Researcher: The target is the bacterial flagellar protein FliS, and the binder is an 80-residue minibinder.
Target sequence: MLAAKQFMTQNKPRPNTQKNPYLVQKIMSASPEQLVSYVYDAGIKACSLENRSDATRAVQVLINALDFDQKEMSLTFFNVYRYINYTISQGNFAEAKRNLEDLKSTWTKAMKVV
Starting binder sequence: MREFLERAAKYISDEEVREELYRKADYFEEEGFSDSEIAEELAEYMAEVFEEVDDEEDEEELLEKLLLYISILLYLRFNQ

In silico complex, binder last:
């Protein structure tokens, strides 16, 4: 079953693009703060594409990250993320995008001020 | 660890990757690994998965794998 497909795939030349190696290196070298910023970017892109499942997944990654951070600040972010999930569920991607952009700006400023 | 993985990998469409993550987490937990040590092993697996994705892969599927990988890296960084 898979052996024939694997053999044909292994023998077929594939374009070697900088996208995959560059992207992997960029993520593997990123700080936690930069990783969060990348998730904001992914959510913003998903909202621009009106992709509900990708937008929801990006917000879920942000929510999961809160479980590992400081509790007091986490509640404020959690409430905003819940609102963003609600707007995504209603198809209001413009509102979701605007809020994600605002949160990214806040996050970026906080990392610089500290 | 298993609760984190169920939330993080719930929506990934690649069932092979999802099931492999579950198997690795269960295996290392039985071997006595801490949650941080398990996260390191899962991150190494995801790096291999991500490096095997080519430019013909569906952009949505690539985004799913990217977000899952970032989830695991964030877990690792915040739990060290």
């Amino acid at each position: 079953m898979l052996a024939a497909k694997q053999f044909m795939t292994q023998n077929k030349p594939r374009p070697n693009t900088q996208k995959n190696p560059y992207l992997v290196q960029k993520i593997m070298s990123a700080s936690p703060e930069q990783l969060v910023s990348y998730v904001y970017d992914a959510g913003i892109k998903a909202c621009s594409l009106e992709n509900r499942s990708d937008a929801t997944r990006a917000v879920q990654v942000l929510i999961n990250a809160l479980d590992f951070d400081q509790k007091e600040m986490s509640l404020t972010f959690f409430n905003v993320y819940r609102y963003i999930n609600y707007t995504i569920s209603q198809g209001n991607f413009a509102e979701a995008k605007r809020n994600l952009e605002d949160l990214k700006s806040t996050w970026t400023k906080a990392m610089k001020v500290v | 660890m298993r609760e984190f993985l169920e939330r993080a990998a719930k929506y990934i469409s690649d069932e092979e990757v999802r099931e492999e993550l579950y198997r690795k987490a269960d295996y290392f937990e039985e071997e006595g690994f801490s949650d941080s040590e398990i996260a390191e092993e899962l991150a190494e697996y995801m790096a291999e998965v991500f490096e095997e994705v080519d430019d013909e892969e569906d952009e949505e599927e690539l985004l799913e794998k990217l977000l899952l990988y970032i989830s695991i890296l964030l877990y690792l960084r915040f739990n060290q």

Modeller: Structures and binding effects alike are computed here, not measured, and would need experiments to confirm them.

Researcher: Take the first substitution, Tyr69 to Leu in the binder's helix 4. What does Tyr69 touch, and what is the predicted effect on complex formation?

Modeller: No contact can be assigned to Tyr69, because the starting binder has no reliably predicted placement on the target. Complex formation is predicted to be strongly favoured by the substitution, and Leu69 joins the baseline. Leu69 now rests against the target's Ile27. A plausible reason is that a purely nonpolar side chain suits this greasy spot better than tyrosine with its hydroxyl.

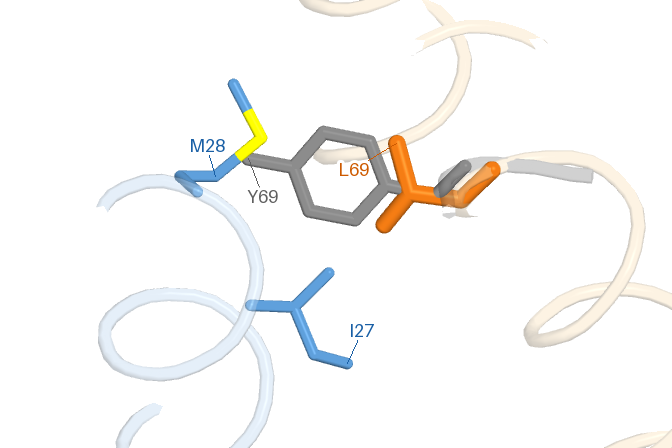
Close-up of Tyr69 to Leu, with the old side chain in gray, the new one in orange and the target's Ile27 and Met28 in blue. Here and below, any dashes link polar atoms that lie close in one sampled model; only those that persist from model to model count as bonds in the text.

Researcher: Next, two helix 3 substitutions together: Glu44 to Val and Glu52 to His. Would ordering this design give me a better binder than the baseline?

Modeller: Neither glutamate has a steady contact with the target. The prediction is no, a worse binder, so the baseline stands. Val44 and His52 make no steady contact either, and Leu63 even gains one with the target's Asp54. The contacts don't explain the loss.

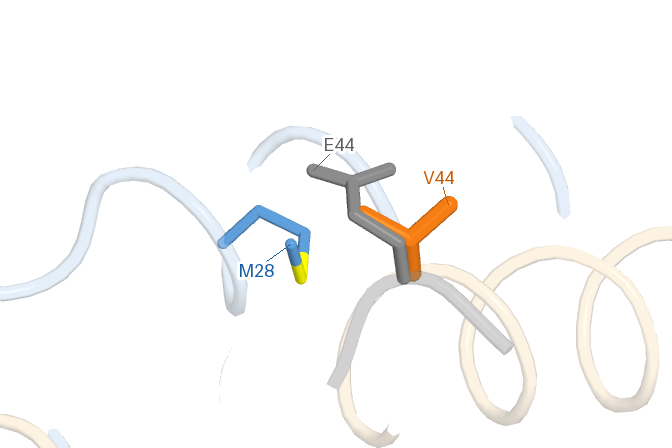
Close-up of Glu44 to Val, with the target's Met28.

Researcher: Now Ala8 to Gln in helix 1, with Leu63 to Ile in helix 4. Does the pair strengthen how the binder holds onto the target?

Modeller: In the baseline, Ala8 only grazes the target's Arg57, while Leu63 lies against its Ala42, Lys45 and Ala46. Yes, binding is predicted to strengthen, and both substitutions are carried forward. The backbone of Gln8 now hydrogen-bonds to Arg57. Ile63 keeps Lys45 and Ala46, and swaps Ala42 for Asp54. The added hydrogen bond may help, but the two changes come together, so neither can be credited alone.

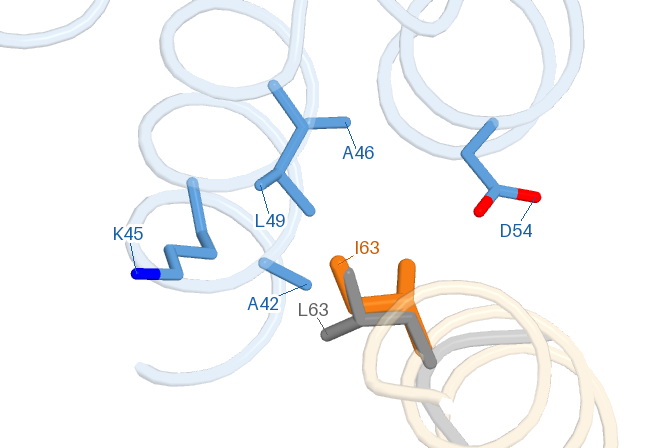
Close-up of Leu63 to Ile, with the target's Ala42, Lys45, Ala46, Leu49 and Asp54.

Researcher: Then Ala43 to Val in helix 3, plus Glu60 to Tyr in helix 4. Stronger or weaker?

Modeller: Ala43 makes only slight contact with the target's Met28, whereas Glu60 hydrogen-bonds to its Asn51 and lies against it. Weaker, by the prediction, so the baseline is unchanged. Val43 now presses on Met28, and Tyr60 covers Leu49 and Asn51. However, Glu60's hydrogen bond is gone, and so is a salt bridge between the binder's Asp55 and the target's Lys19. Losing those polar links may outweigh the extra nonpolar contact.

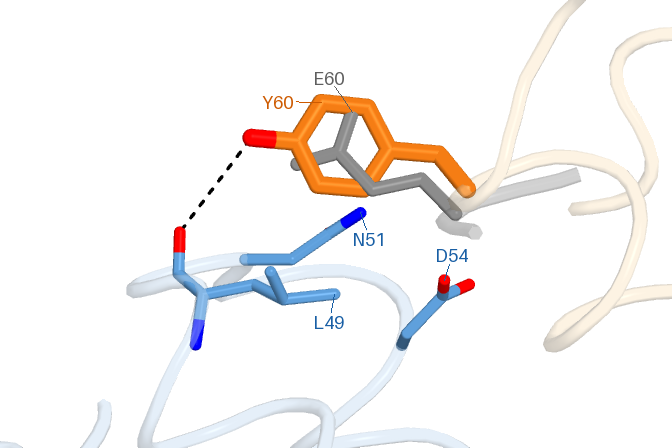
Close-up of Glu60 to Tyr, with the target's Leu49, Asn51 and Asp54.

Researcher: What about Ile63 to Phe with Glu64 to Gly, neighbours in helix 4? What is the predicted effect on complex formation?

Modeller: Ile63 lies against the target's Lys45, Ala46 and Asp54. Glu64 sits near Asp54, a like charge that looks unfavourable on paper. Complex formation is predicted to be strongly disfavoured, and the baseline stays. The binder shifts on the target: Phe63 meets Ala42 and Asp54, Gly64 just reaches Arg57, and contacts made by Glu51, Asp55 and Glu60 disappear. Phenylalanine may be too bulky here, though glycine, which tends to loosen helices, could be equally to blame.

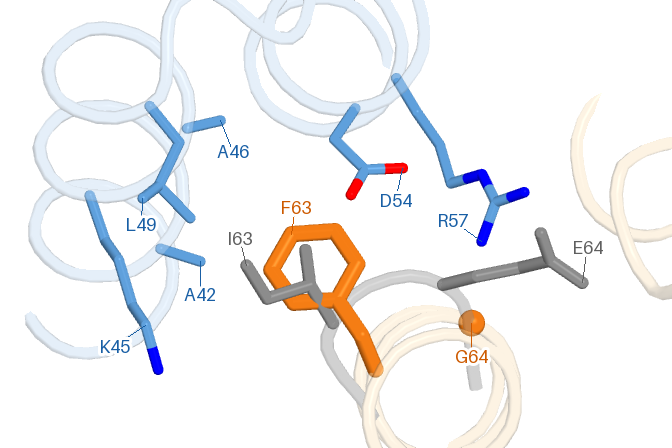
Close-up of Ile63 to Phe and Glu64 to Gly, with the target's Ala42, Lys45, Ala46, Leu49, Asp54 and Arg57.

Researcher: Consider Glu51 to Arg in helix 3 and Leu67 to Val in helix 4. Would I get a better binder by ordering that design?

Modeller: Glu51 lies against the target's Pro21 and Val24, and Leu67 against its Ala42, Arg57 and Ala58. No, a worse binder is predicted, and the baseline holds. Arg51 keeps only Val24, and Val67 loses Ala42. Ile70 and Ser71 pick up contacts with Tyr38 and Val61, evidently without making up the difference. Valine's shorter side chain may leave a gap, but the arginine's share can't be separated out.

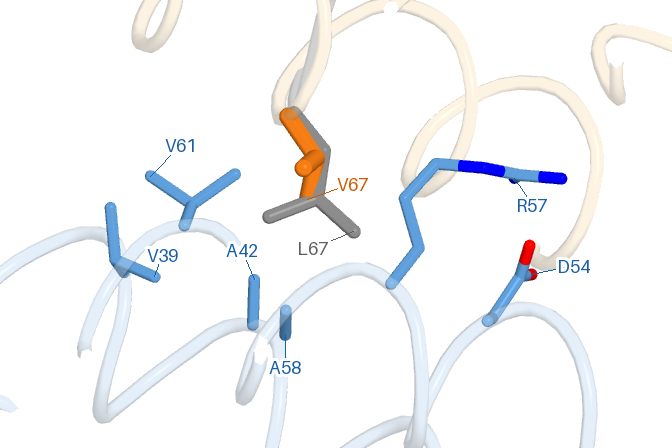
Close-up of Leu67 to Val, with the target's Val39, Ala42, Asp54, Arg57, Ala58 and Val61.

Researcher: A single substitution now, Ile70 to Tyr in helix 4. Does it strengthen the hold on the target?

Modeller: Ile70 rests on the target's Leu35 and Val39. No, binding is predicted to stay roughly where it was, so the baseline is kept. Tyr70 reaches Ile27, Tyr38 and Val39. Meanwhile Phe50 loses Leu23, Glu51 loses Pro21 and Asp55 loses its salt bridge with Lys19. The larger aromatic surface probably offsets those losses.

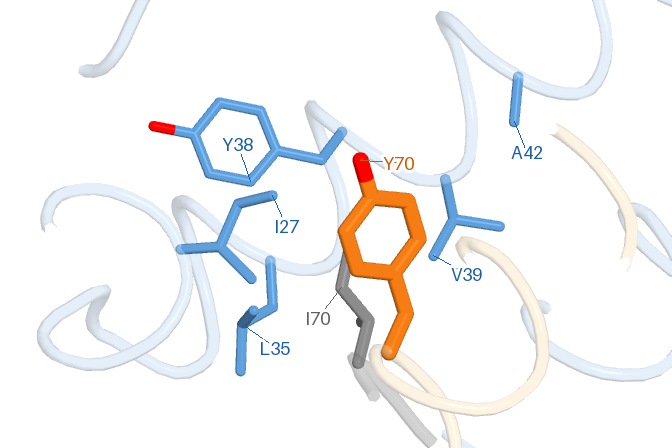
Close-up of Ile70 to Tyr, with the target's Ile27, Leu35, Tyr38, Val39 and Ala42.

Researcher: Glu64 to Gly again, this time with Leu73 to Ile, also in helix 4. Stronger or weaker?

Modeller: Glu64 is the residue near the target's Asp54, and Leu73 sits against Ile27, Met28 and Leu35. Much weaker, by the prediction, and the baseline remains. Ile73 touches the same three residues as Leu73, and Gly64 makes only faint contact with Asp54 and Arg57. Asp55 also loses its salt bridge with Lys19. Glycine's flexibility within a helix is a reasonable suspect, but the pairing leaves that unproven.

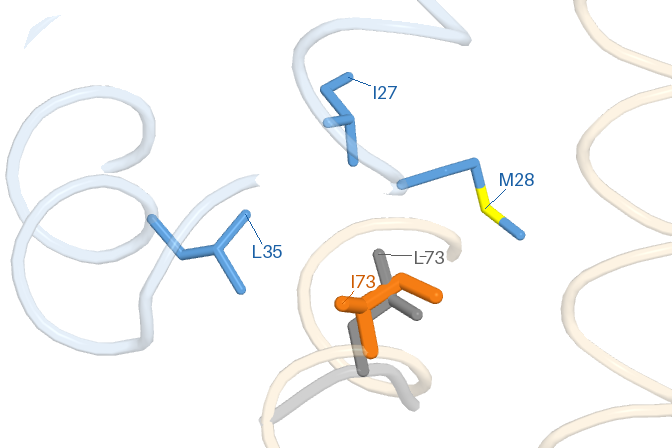
Close-up of Leu73 to Ile, with the target's Ile27, Met28 and Leu35.

Researcher: In the loop between helices 3 and 4, try Asp55 to His and Glu56 to Tyr. How does complex formation fare?

Modeller: Asp55 forms the salt bridge with the target's Lys19, while Glu56 has no steady contact. Complex formation is predicted to be essentially unaffected, so the baseline is retained. His55 still leans on Lys19, and Tyr56 adds contacts with Thr17 and Gln18. Against that, the salt bridge goes, as does the hydrogen bond from Val53's backbone to Asn20. New surface contact seems to balance lost polar links.

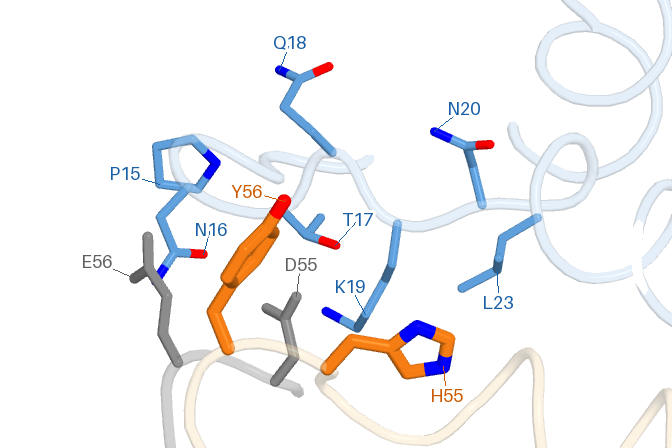
Close-up of Asp55 to His and Glu56 to Tyr, with the target's Pro15, Asn16, Thr17, Gln18, Lys19, Asn20 and Leu23.

Researcher: Gln8 back to Ala, together with Ile63 to Ala. Would this design be the better one to order?

Modeller: Gln8 supplies the backbone hydrogen bond to the target's Arg57, and Ile63 covers Lys45, Ala46 and Asp54. No, a far worse binder is predicted, and the baseline stays. Ala8 has no steady contact, and Ala63 only brushes Asp54. The loop's links to Asn20 and Lys19 vanish too. Alanine is probably too small to fill the space at 63, though the change at 8 may contribute.

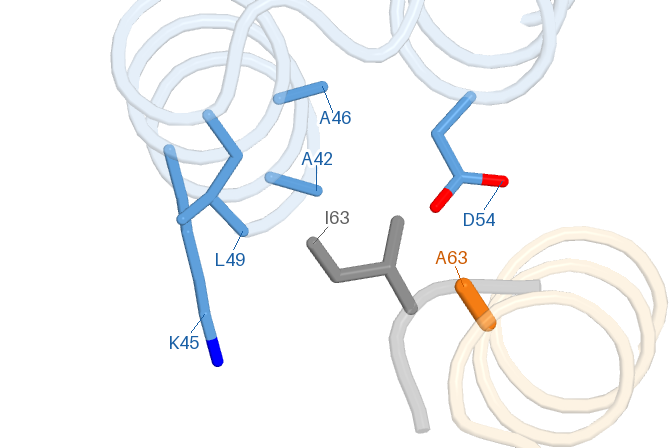
Close-up of Ile63 to Ala, with the target's Ala42, Lys45, Ala46, Leu49 and Asp54.

Researcher: Ile63 to Glu alone, then. Does a charge there strengthen binding?

Modeller: The residue being replaced is the one against Lys45, Ala46 and Asp54. No, binding is predicted to get much weaker, and the baseline is untouched. Glu63 has only slight contact with Ala42, Lys45 and Asp54, and Glu60 trades its packing on Asn51 for a place near the like-charged Asp54. This substitution stands alone, so the loss belongs to position 63. Lys45 might welcome a negative charge, but that apparently doesn't repay the lost nonpolar packing.

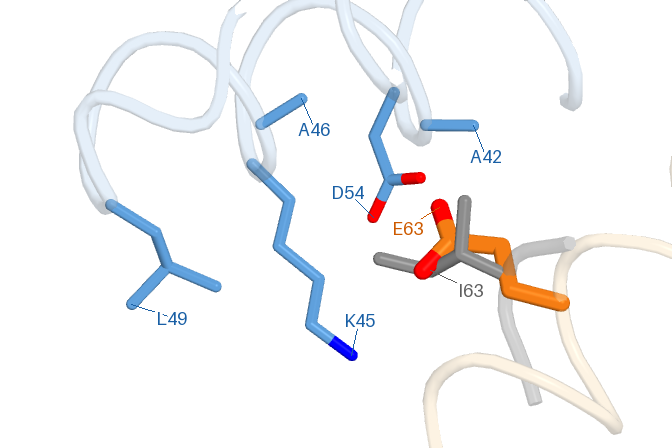
Close-up of Ile63 to Glu, with the target's Ala42, Lys45, Ala46, Leu49 and Asp54.

Researcher: Another single one: Ala47 to Glu in helix 3. Stronger or weaker?

Modeller: Ala47 nestles against the target's Met28. Much weaker, according to the prediction, so the baseline doesn't move. Glu47 lies against Val24 instead, and Glu51 loses Pro21. A larger, charged side chain is likely a poor match for these nonpolar neighbours.

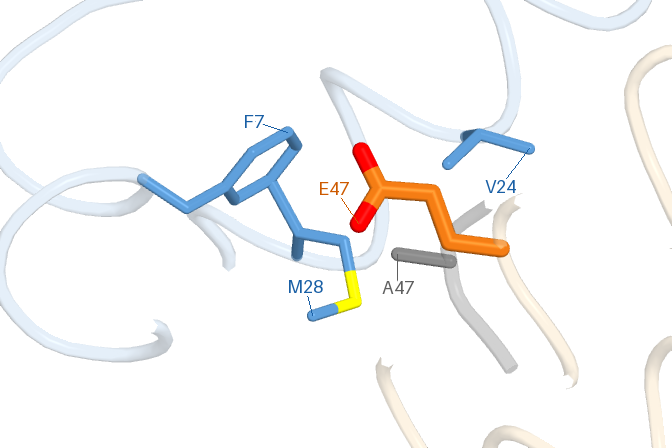
Close-up of Ala47 to Glu, with the target's Phe7, Val24 and Met28.

Researcher: Staying in helix 3, Glu48 to Asp with Phe50 to Leu. What happens to complex formation?

Modeller: Glu48 has no steady contact. Phe50 hydrogen-bonds to the target's Asn20 through its backbone and rests on Leu23 and Val24. Complex formation is predicted to be favoured, and both substitutions enter the baseline. Asp48 still touches nothing steadily, while Leu50 keeps the hydrogen bond and Val24 but gives up Leu23. Asp55's salt bridge with Lys19 is lost as well. The contacts alone don't account for the gain; a smaller side chain at 50 may simply fit better.

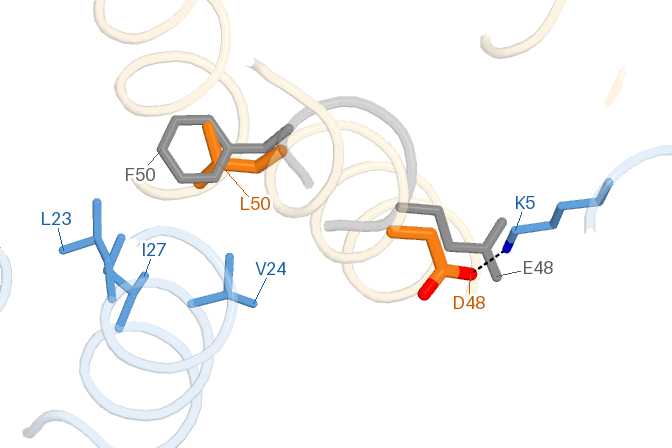
Close-up of Phe50 to Leu and Glu48 to Asp, with the target's Lys5, Leu23, Val24 and Ile27.

Researcher: From that baseline, Leu50 to Ile and Glu64 to Tyr. Is this a better binder to order?

Modeller: Leu50 has the contacts just described, and Glu64 is still near the target's Asp54. No, a far worse binder is predicted, and the baseline stands. Ile50 keeps the same contacts as Leu50, and Tyr64 now lies on Arg57. But Ala47 loses Met28, and Glu60 leaves Asn51 and ends up near Asp54. The bulky tyrosine may disturb its surroundings, though the pair can't be untangled.

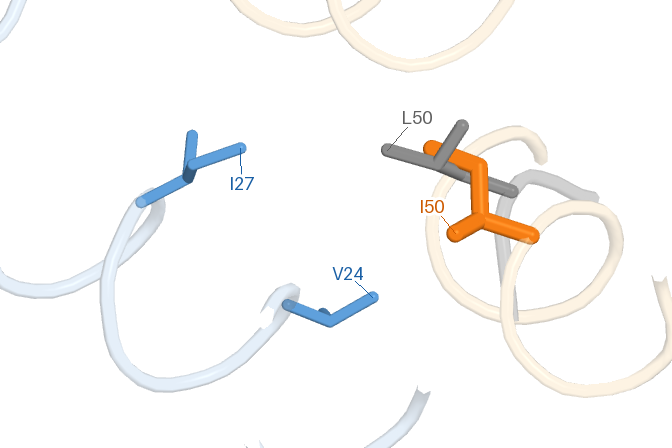
Close-up of Leu50 to Ile, with the target's Val24 and Ile27.

Researcher: Glu57 to Lys in the loop, with Ile63 to Val in helix 4. Does that tighten the hold?

Modeller: Glu57 has no steady contact, and in this baseline Ile63 covers the target's Lys45 and Asp54. No, binding is predicted to weaken greatly, so nothing is carried forward. Lys57 remains without steady contact, and Val63 keeps only Asp54. The slightly smaller valine may cover Lys45 too poorly, but the charge reversal at 57 can't be excluded.

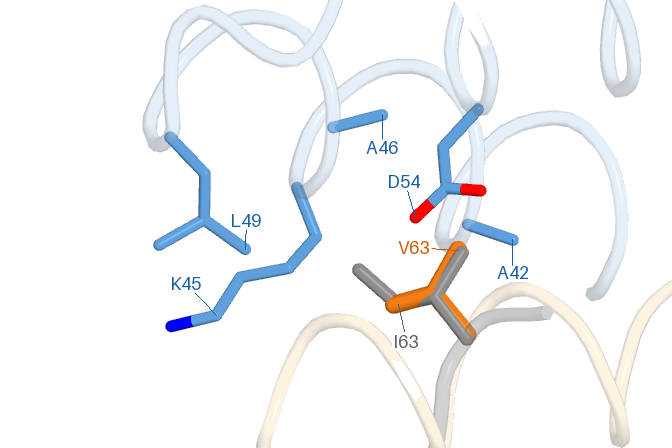
Close-up of Ile63 to Val, with the target's Ala42, Lys45, Ala46, Leu49 and Asp54.

Researcher: Glu64 to Gln by itself should remove the like charge beside Asp54. Stronger or weaker?

Modeller: That closeness to Asp54 is the only contact Glu64 has. Weaker, by the prediction, and the baseline is kept. Gln64 just touches Asp54, while Glu60 loses its packing on Asn51 and Arg77 its hydrogen bond to the backbone of Ala30. Why a neutral side chain should cost those contacts isn't clear from the model.

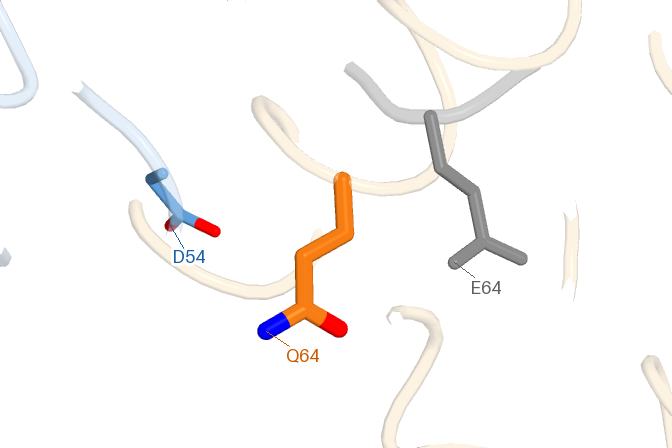
Close-up of Glu64 to Gln, with the target's Asp54.

Researcher: Ala43 to Ile, alone, in helix 3. How is complex formation affected?

Modeller: Ala43 has only light contact with the target's Met28. Complex formation is predicted to be disfavoured, so alanine stays in the baseline. Ile43 does press on Met28, but Ala47 and Leu69 both lose it. The bigger side chain probably crowds out its neighbours.

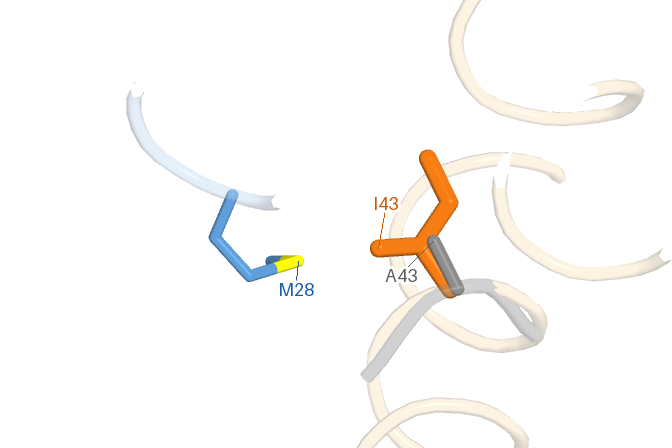
Close-up of Ala43 to Ile, with the target's Met28.

Researcher: And Arg7 to Glu in helix 1 with Glu52 to Gly in helix 3? Better to order than the baseline?

Modeller: Arg7 has no steady contact, and Glu52 only skims the target's Asn20. No, an equivalent binder is predicted, and the baseline is retained. Neither Glu7 nor Gly52 has a steady contact, which fits sites at the margin of the interface.

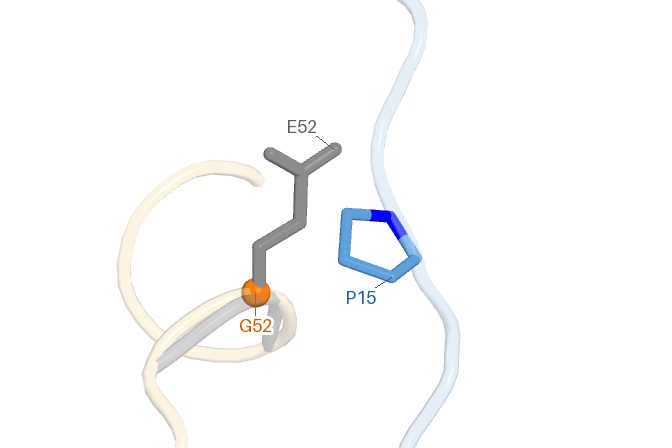
Close-up of Glu52 to Gly, with the old binder laid onto the new pose and the target's Pro15.

Researcher: Which design is the best overall?

Modeller: The baseline carrying Gln8, Asp48, Leu50, Ile63 and Leu69. It is predicted to bind far better than the starting binder, with a confident modelled interface.
Final binder sequence: MREFLERQAKYISDEEVREELYRKADYFEEEGFSDSEIAEELAEYMADVLEEVDDEEDEEELIEKLLLLISILLYLRFNQ

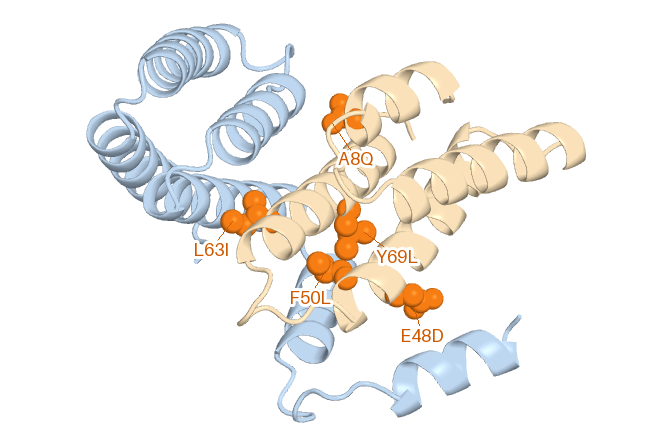
The whole final complex, with the target in pale blue, the binder in pale orange and the side chains that differ from the start as orange spheres.

Researcher: So what does this target want from a binder?

Modeller: The predictions favor a nonpolar face on helix 4. Leu66, Leu69, Leu73 and Leu74 cover the target's Ile27, Met28, Pro32 and Leu35, while Leu67 reaches Ala42, Arg57 and Ala58. Position 70 accepts isoleucine or tyrosine about equally.

Position 63 is the most sensitive one tried. Isoleucine is favored; glutamate alone is predicted to be very costly, and phenylalanine, alanine and valine all appear in much weaker designs, though each with a partner change.

On helix 3, keep 43 and 47 small so that both fit around Met28, and put leucine at 50, where the backbone also bonds to Asn20.

Around that core, polar side chains have specific jobs: Glu59 pairs with Lys45, Glu60 bonds to Asn51, and Arg77 bonds to the backbone of Ala30. Keep Glu64 as well: despite Asp54 nearby, glutamine alone is predicted to be worse, and glycine or tyrosine comes with large losses in paired changes.

The loop at 55 and 56 looks tolerant. Avoid charge at 47 or 63 and added bulk at 43, and don't assume that a new contact pays for the ones it displaces.